# Minibinder variants against the bromodomain of PH-interacting protein

The target is the bromodomain of mouse PH-interacting protein: WGANPRDEECERIVGGINQLMTLDIASAFVAPVDLQAYPMYCTVVAYPTDLSTIKQRLENRFYRRFSSLMWEVRYIEHNTRTFNEPGSPIVKSAKFVTDLLLHFIKDQ

The starting minibinder is: EFEVFIDAIKDFNDNELRMALLAVIIIYTNAGDYAFIYRLLKGMAESQGMSMKKATRLFMAAMRSLGKSDKEGRRLYKKAKKAYEEAVAANQ

Co-folded model of the target and the binder:
């Protein structure tokens, strides 16, 4: 991620994440899973992530490449499938939110 | 890809589809990609075996959920449809 054009892309993607985080369909993914409420979560999910964490990392230039960002976005769906029943509403929401955000990131 | 996105909503009920449309409207209006909004609406209708009349009603319901008037909803619909048709023509 360079200065000029990649800074504009970073701002665009952060903006999209901010808007997504305001939506009811994304509500389960806006913050880290509460480990005090779900102490077993970290024994099952090896790489916890969420929209707020991804946004913060993007703002801090944590990702060296687009593929790294997109890889972490895919983990929202992966973790949700790992922790929840197949076909449950939260798994359906995770797939939609992930696919929408990935499409938005790639849309130039 | 677009097909993966349509697969993601294949099992959505009408309320879930309205919420999906709401999300797409907000994000892609802000991005200026109006063609994608209509592409999704058309693809949703086709994958669900839904008439475009019903799909348009879900679109208008999503706009009302955003606090938009029917006039504002129709304006966005027309803008999105025009943008989609222009994009299709440019690829042909």
């Amino acid at each position: 991620w360079g200065a000029n054009p990649r800074d504009e892309e970073c701002e665009r993607i952060v903006g999209g994440i901010n808007q997504l985080m305001t939506l009811d369909i994304a509500s389960a993914f806006v913050a880290p899973v509460d480990l005090q409420a779900y102490p077993m979560y970290c024994t099952v999910v090896a790489y916890p992530t969420d929209l707020s964490t991804i946004k913060q990392r993007l703002e801090n230039r944590f990702y060296r490449r687009f593929s790294s960002l997109m890889w972490e976005v895919r983990y929202i769906e992966h973790n949700t499938r790992t922790f929840n029943e197949p076909g449950s509403p939260i798994v359906k929401s995770a797939k939609f939110v992930t696919d929408l955000l990935l499409h938005f990131i790639k849309d130039q | 890809e677009f097909e993966v996105f349509i697969d993601a909503i294949k099992d959505f009920n009408d309320n879930e589809l309205r919420m999906a449309l709401l999300a797409v409207i907000i994000i892609y209006t802000n991005a200026g990609d109006y063609a994608f909004i209509y592409r999704l609406l058309k693809g949703m209708a086709e994958s669900q075996g839904m008439s475009m009349k019903k799909a348009t009603r879900l679109f208008m319901a999503a706009m009302r959920s955003l606090g938009k008037s029917d006039k504002e909803g129709r304006r966005l619909y027309k803008k999105a449809k025009k943008a989609y048709e222009e994009a299709v023509a440019a690829n042909q």

All structures and mutation effects described here come from computation, not from laboratory measurement.

1. What does E16->D do to the starting binder, our first template? It is predicted to diminish binding. E16, in the binder's helix 2, forms a salt bridge with target K92, whereas the variant cannot be placed reliably on the target. Aspartate keeps the charge but is one carbon shorter, so reach may matter here. E16 stays.

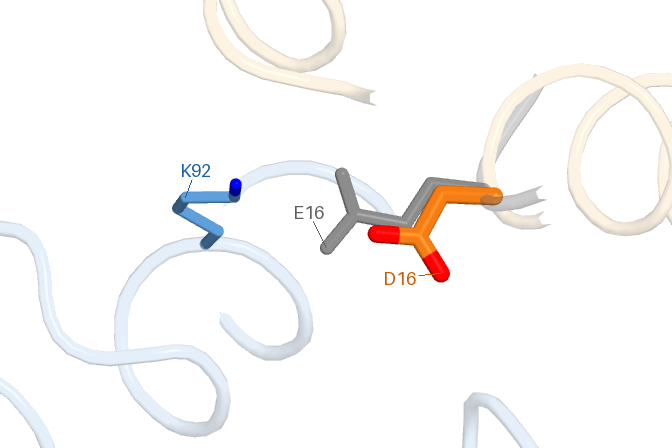
E16->D near target K92, overlaid on the template's pose, with the old side chain gray, the new one orange and the target residue blue. Throughout, dashed lines are the polar contacts of just the one model drawn; the discussion ignores those that don't recur across predictions.

2. How does I9->L in helix 1 fare? Predicted binding is essentially unchanged. Both side chains rest against target F96, and their similar size and hydrophobicity probably suit its ring equally well. The template keeps I9.

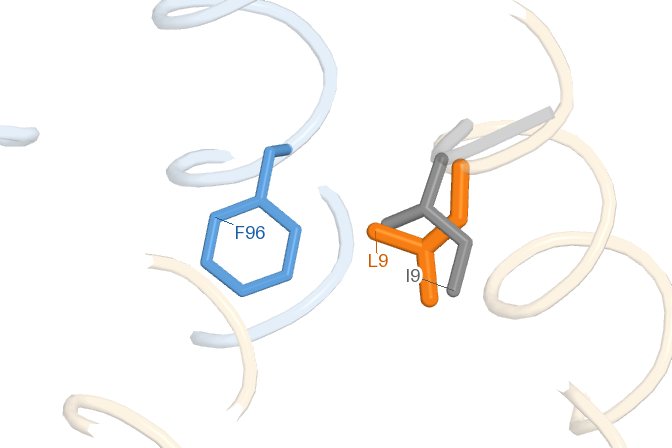
I9->L beside target F96.

3. What happens when F5->K and D7->N are combined? Binding is predicted to stay about level. Binder F5 lies against target F96, D99 and L100, while lysine only grazes D99. Binder D7 brushes target K95, and asparagine brushes both K95 and D99. The lost contacts cost surprisingly little: perhaps F5 contributes little, or the mutations offset each other. Neither is kept.

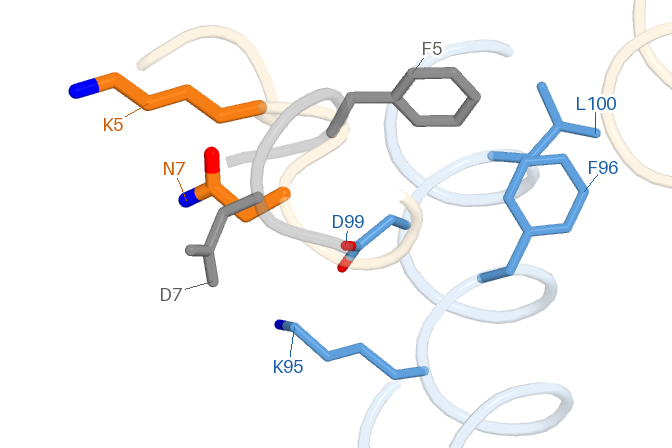
F5->K and D7->N with target K95, F96, D99 and L100.

4. What about F5->L together with Y28->Q? This variant is predicted to boost binding greatly. Leucine retains the contacts with target F96, D99 and L100 and also reaches H103. In helix 2, binder Y28 lies against target L100, F104 and D107 and hydrogen-bonds to H103 and the F104 backbone; glutamine only skims these residues. Elsewhere, binder A8 and V24 gain contact with target F96, and binder L22 with target L23. The helices may be settling more snugly, but this variant alone cannot credit either mutation. Both enter the template.

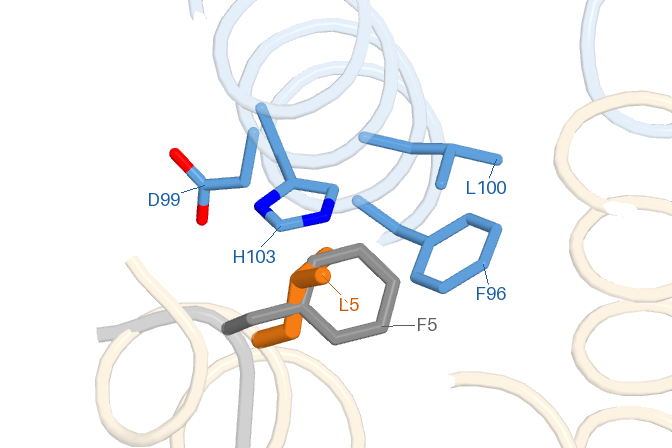
F5->L with target F96, D99, L100 and H103.

5. How does the template respond to E16->Y plus I27->Y? The pair is predicted to diminish binding sharply. In the template, E16 pairs with target K92, and I27 nestles among target G16, L20, L100 and F104. The variant has no dependable bound arrangement. Tyrosine removes the charge at 16 and may be too bulky at 27, and either could be responsible. Both mutations are dropped.

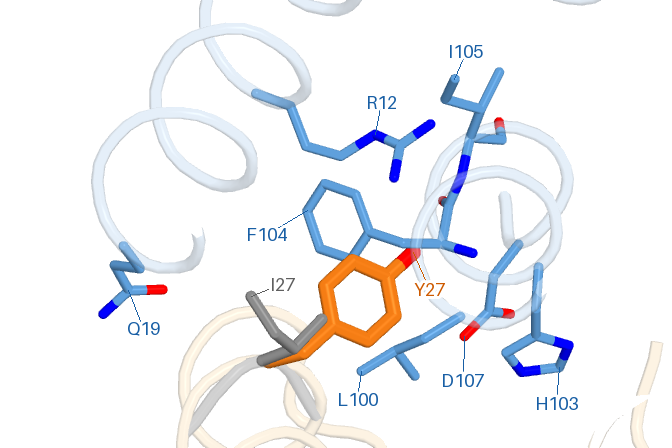
I27->Y overlaid on the template's pose, with target R12, Q19, L100, H103, F104, I105 and D107.

6. What is the effect of I9->G? It is predicted to diminish binding greatly. Glycine hardly reaches target F96, which isoleucine presses against, and binder A23 also loses contact with that ring. Since leucine is tolerated, the position seems to need hydrophobic bulk; glycine may also loosen helix 1. I9 remains.

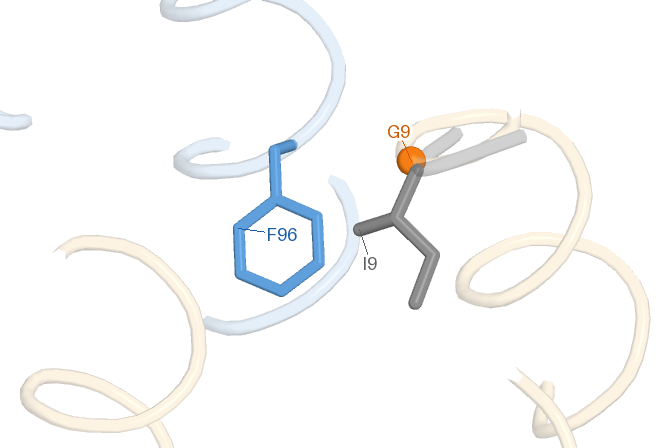
I9->G beside target F96.

7. Does F36->Y in helix 3 make a difference? It is predicted to diminish binding. Either ring sits against target H103, so the contacts do not explain the result. One possibility is that the added hydroxyl loses water without finding a partner. The template keeps F36.

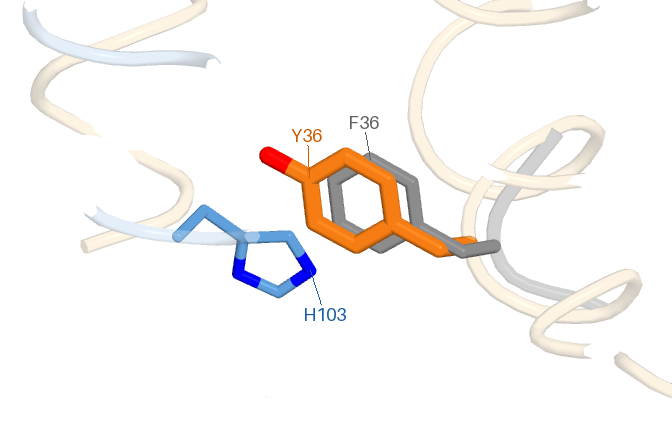
F36->Y beside target H103.

8. What follows from I26->A in helix 2? The mutation is predicted to boost binding. Alanine touches target Q19 as isoleucine does, although the hydrogen bond from binder N30 to Q19 disappears. A small side chain may fit better beside this polar residue, and alanine also favors a helix. A26 joins the template.

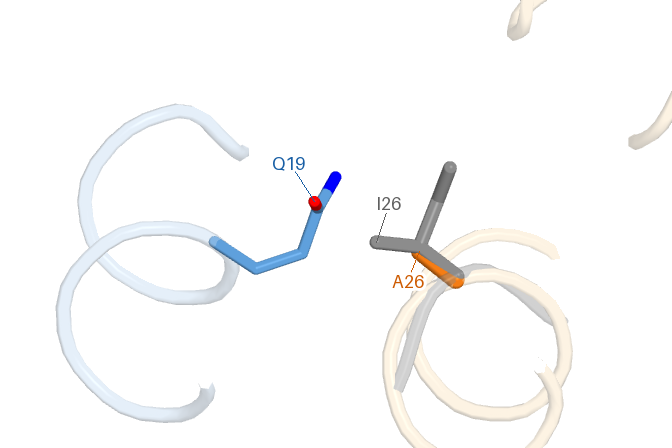
I26->A beside target Q19.

9. How does L5->K fare? It is predicted to diminish binding strongly. Leucine lies against target F96, D99 and L100, while the lysine variant's placement is uncertain. A charge probably suits this largely hydrophobic patch poorly, even with D99 nearby. Lysine looks harmless in variant 3, but there it comes with a second mutation and replaces phenylalanine, which may itself fit poorly. L5 stays.

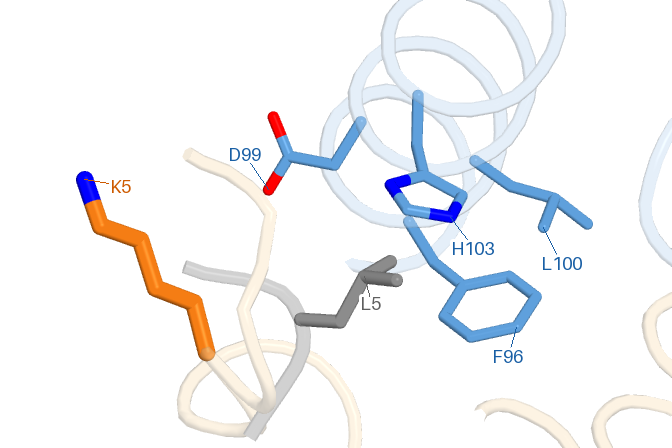
L5->K with target F96, D99, L100 and H103.

10. What does A20->L in helix 2 do? It is predicted to diminish binding by a wide margin. Alanine sits directly against target F96, and with leucine no convincing complex emerges. The space probably fits a methyl group and little more, however hydrophobic the replacement. A20 is retained.

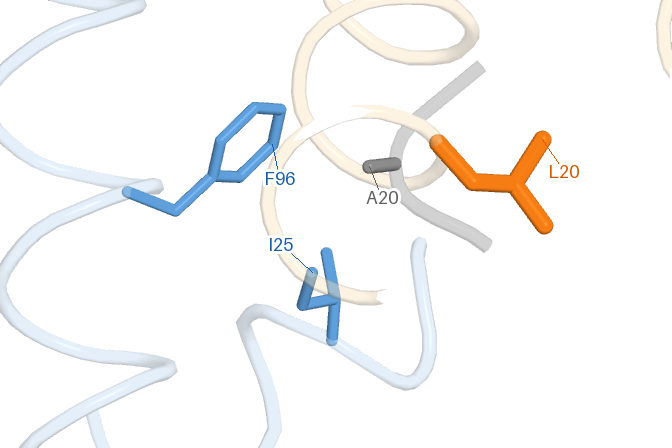
A20->L overlaid on the template's pose, with target I25 and F96.

11. What if L5->K is paired with A23->T? This variant is predicted to diminish binding severely. In the template, L5 meets target F96, D99 and L100, and A23 meets F96 from helix 2; the variant cannot be positioned with confidence. Branched, polar threonine might crowd the ring, but L5->K alone gives a large loss, so threonine's own effect is unknown. Neither is carried forward.

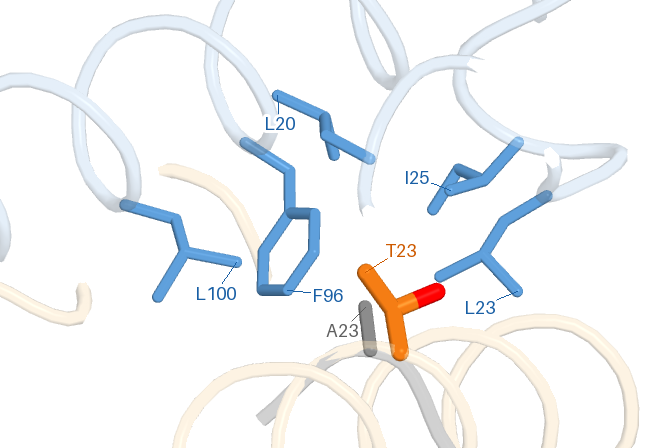
A23->T with target L20, L23, I25, F96 and L100.

12. How does D33->H, in a binder loop, turn out? It is predicted to diminish binding. Aspartate sits near the like charge of target D107, and histidine replaces that repulsion with a hydrogen bond. However, binder A23 and V24 lose contact with target F96, and a backbone hydrogen bond between binder D11 and target K92 disappears. These distant losses may outweigh the local gain. D33 stays.

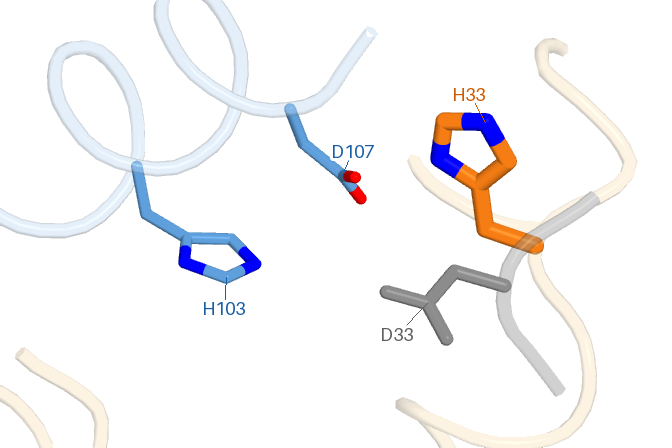
D33->H with target H103 and D107.

13. What comes of L22->K with Q28->R? Together they are predicted to diminish binding greatly. In the current template, L22 touches target L23 and Q28 hydrogen-bonds to target D107. The variant finds no reliable binding position. Lysine may spoil a hydrophobic contact, or arginine may be too long despite a charge that complements D107; the effects cannot be separated. The template is unchanged.

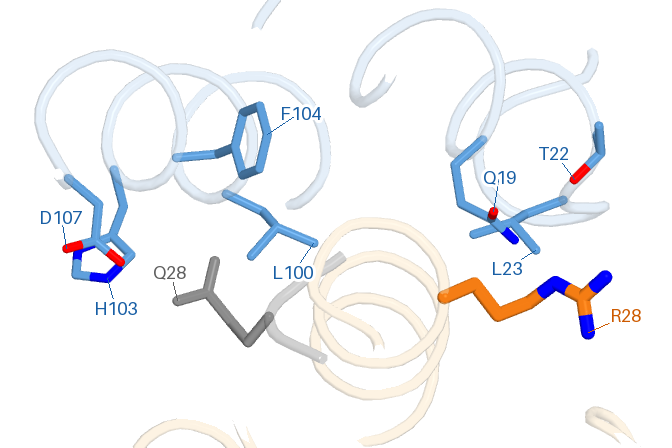
Q28->R overlaid on the template's pose, with target Q19, T22, L23, L100, H103, F104 and D107.

14. What is the result of A26->N? It is predicted to diminish binding steeply. Asparagine still contacts target Q19, and binder N30 regains its hydrogen bond to that residue, but binder I27 loses contact with target L100. Both isoleucine and asparagine trail alanine, suggesting that a small residue at 26 lets helix 2 sit better. A26 remains.

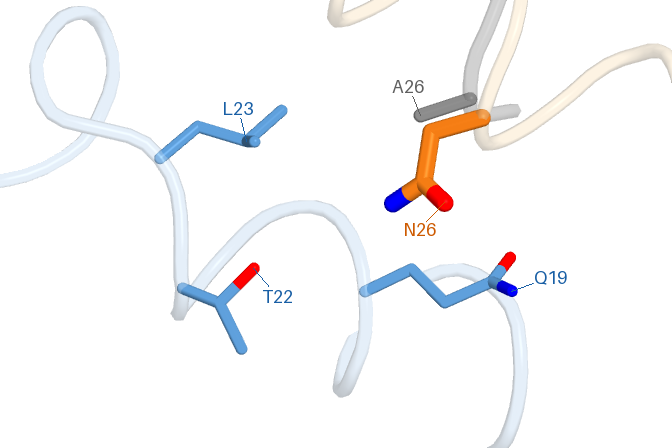
A26->N with target Q19, T22 and L23.

15. What happens with Q28->Y, a return to the starting residue? It is predicted to boost binding. Glutamine's hydrogen bond to target D107 gives way to one with target H103, and the tyrosine ring rests on target F104. This apparently outweighs the loss of binder A8 and A23 contacts with target F96 and of the backbone hydrogen bond between binder D11 and target K92. It also suggests that F5->L drives the gain in variant 4, although position 26 now differs. Y28 enters the template.

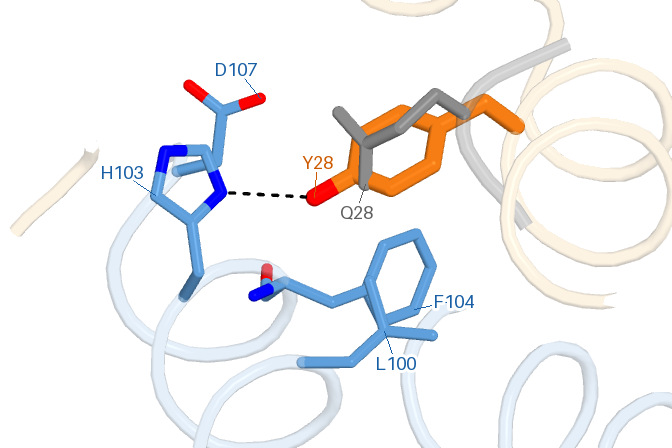
Q28->Y with target L100, H103, F104 and D107.

16. How does S65->D in helix 4 fare? It is predicted to leave binding much as it is. Neither serine nor aspartate makes a lasting contact with the target, which probably explains why the added charge matters so little. The template keeps S65.

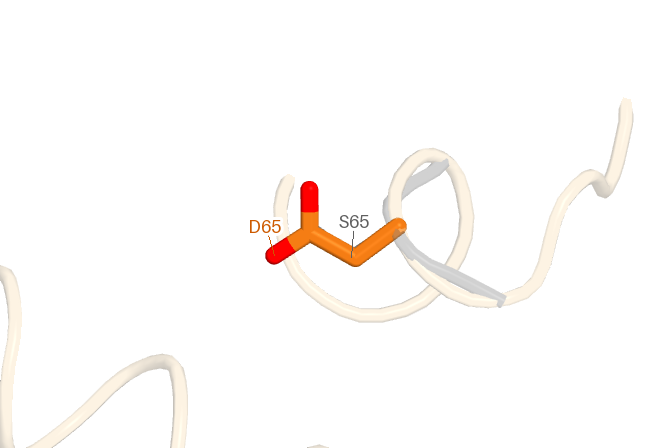
S65->D, with no target residue close enough to be drawn.

The best design overall is variant 15, which differs from the start by F5->L and I26->A and is predicted to bind far better. Its sequence is: EFEVLIDAIKDFNDNELRMALLAVIAIYTNAGDYAFIYRLLKGMAESQGMSMKKATRLFMAAMRSLGKSDKEGRRLYKKAKKAYEEAVAANQ

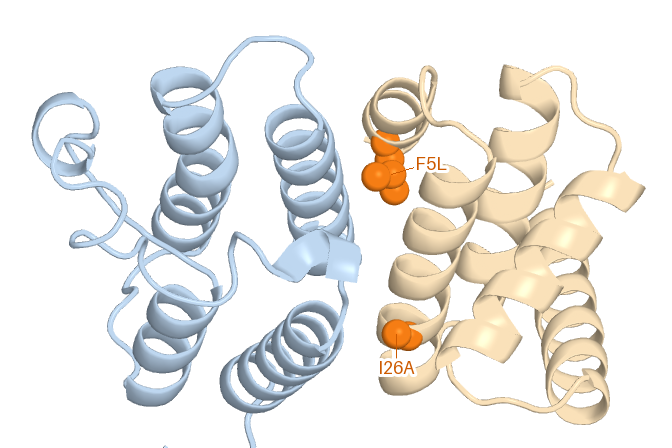
The final complex, with the target pale blue, the binder pale orange and the side chains from F5->L and I26->A as orange spheres.

The predictions favor a binder whose first two helices cover the hydrophobic surface around target F96, L100 and F104 with side chains of fitting size. That means leucine at binder position 5, isoleucine or leucine at 9, and alanine at 20 against target F96 and at 26 beside target Q19. Binder F12, L22 and I27 add hydrophobic contacts, though none is varied alone. Around this core, the models prefer glutamate at 16 to reach target K92, tyrosine at 28 to engage target H103 and F104, and phenylalanine at 36 against H103.

They disfavor lysine in place of binder L5, glycine at 9, a shorter acid at 16, extra bulk at 20 or 26, and a hydroxyl on the ring at 36. They also weigh against gaining a hydrogen bond at the expense of hydrophobic packing, as happens with histidine at 33 or asparagine at 26.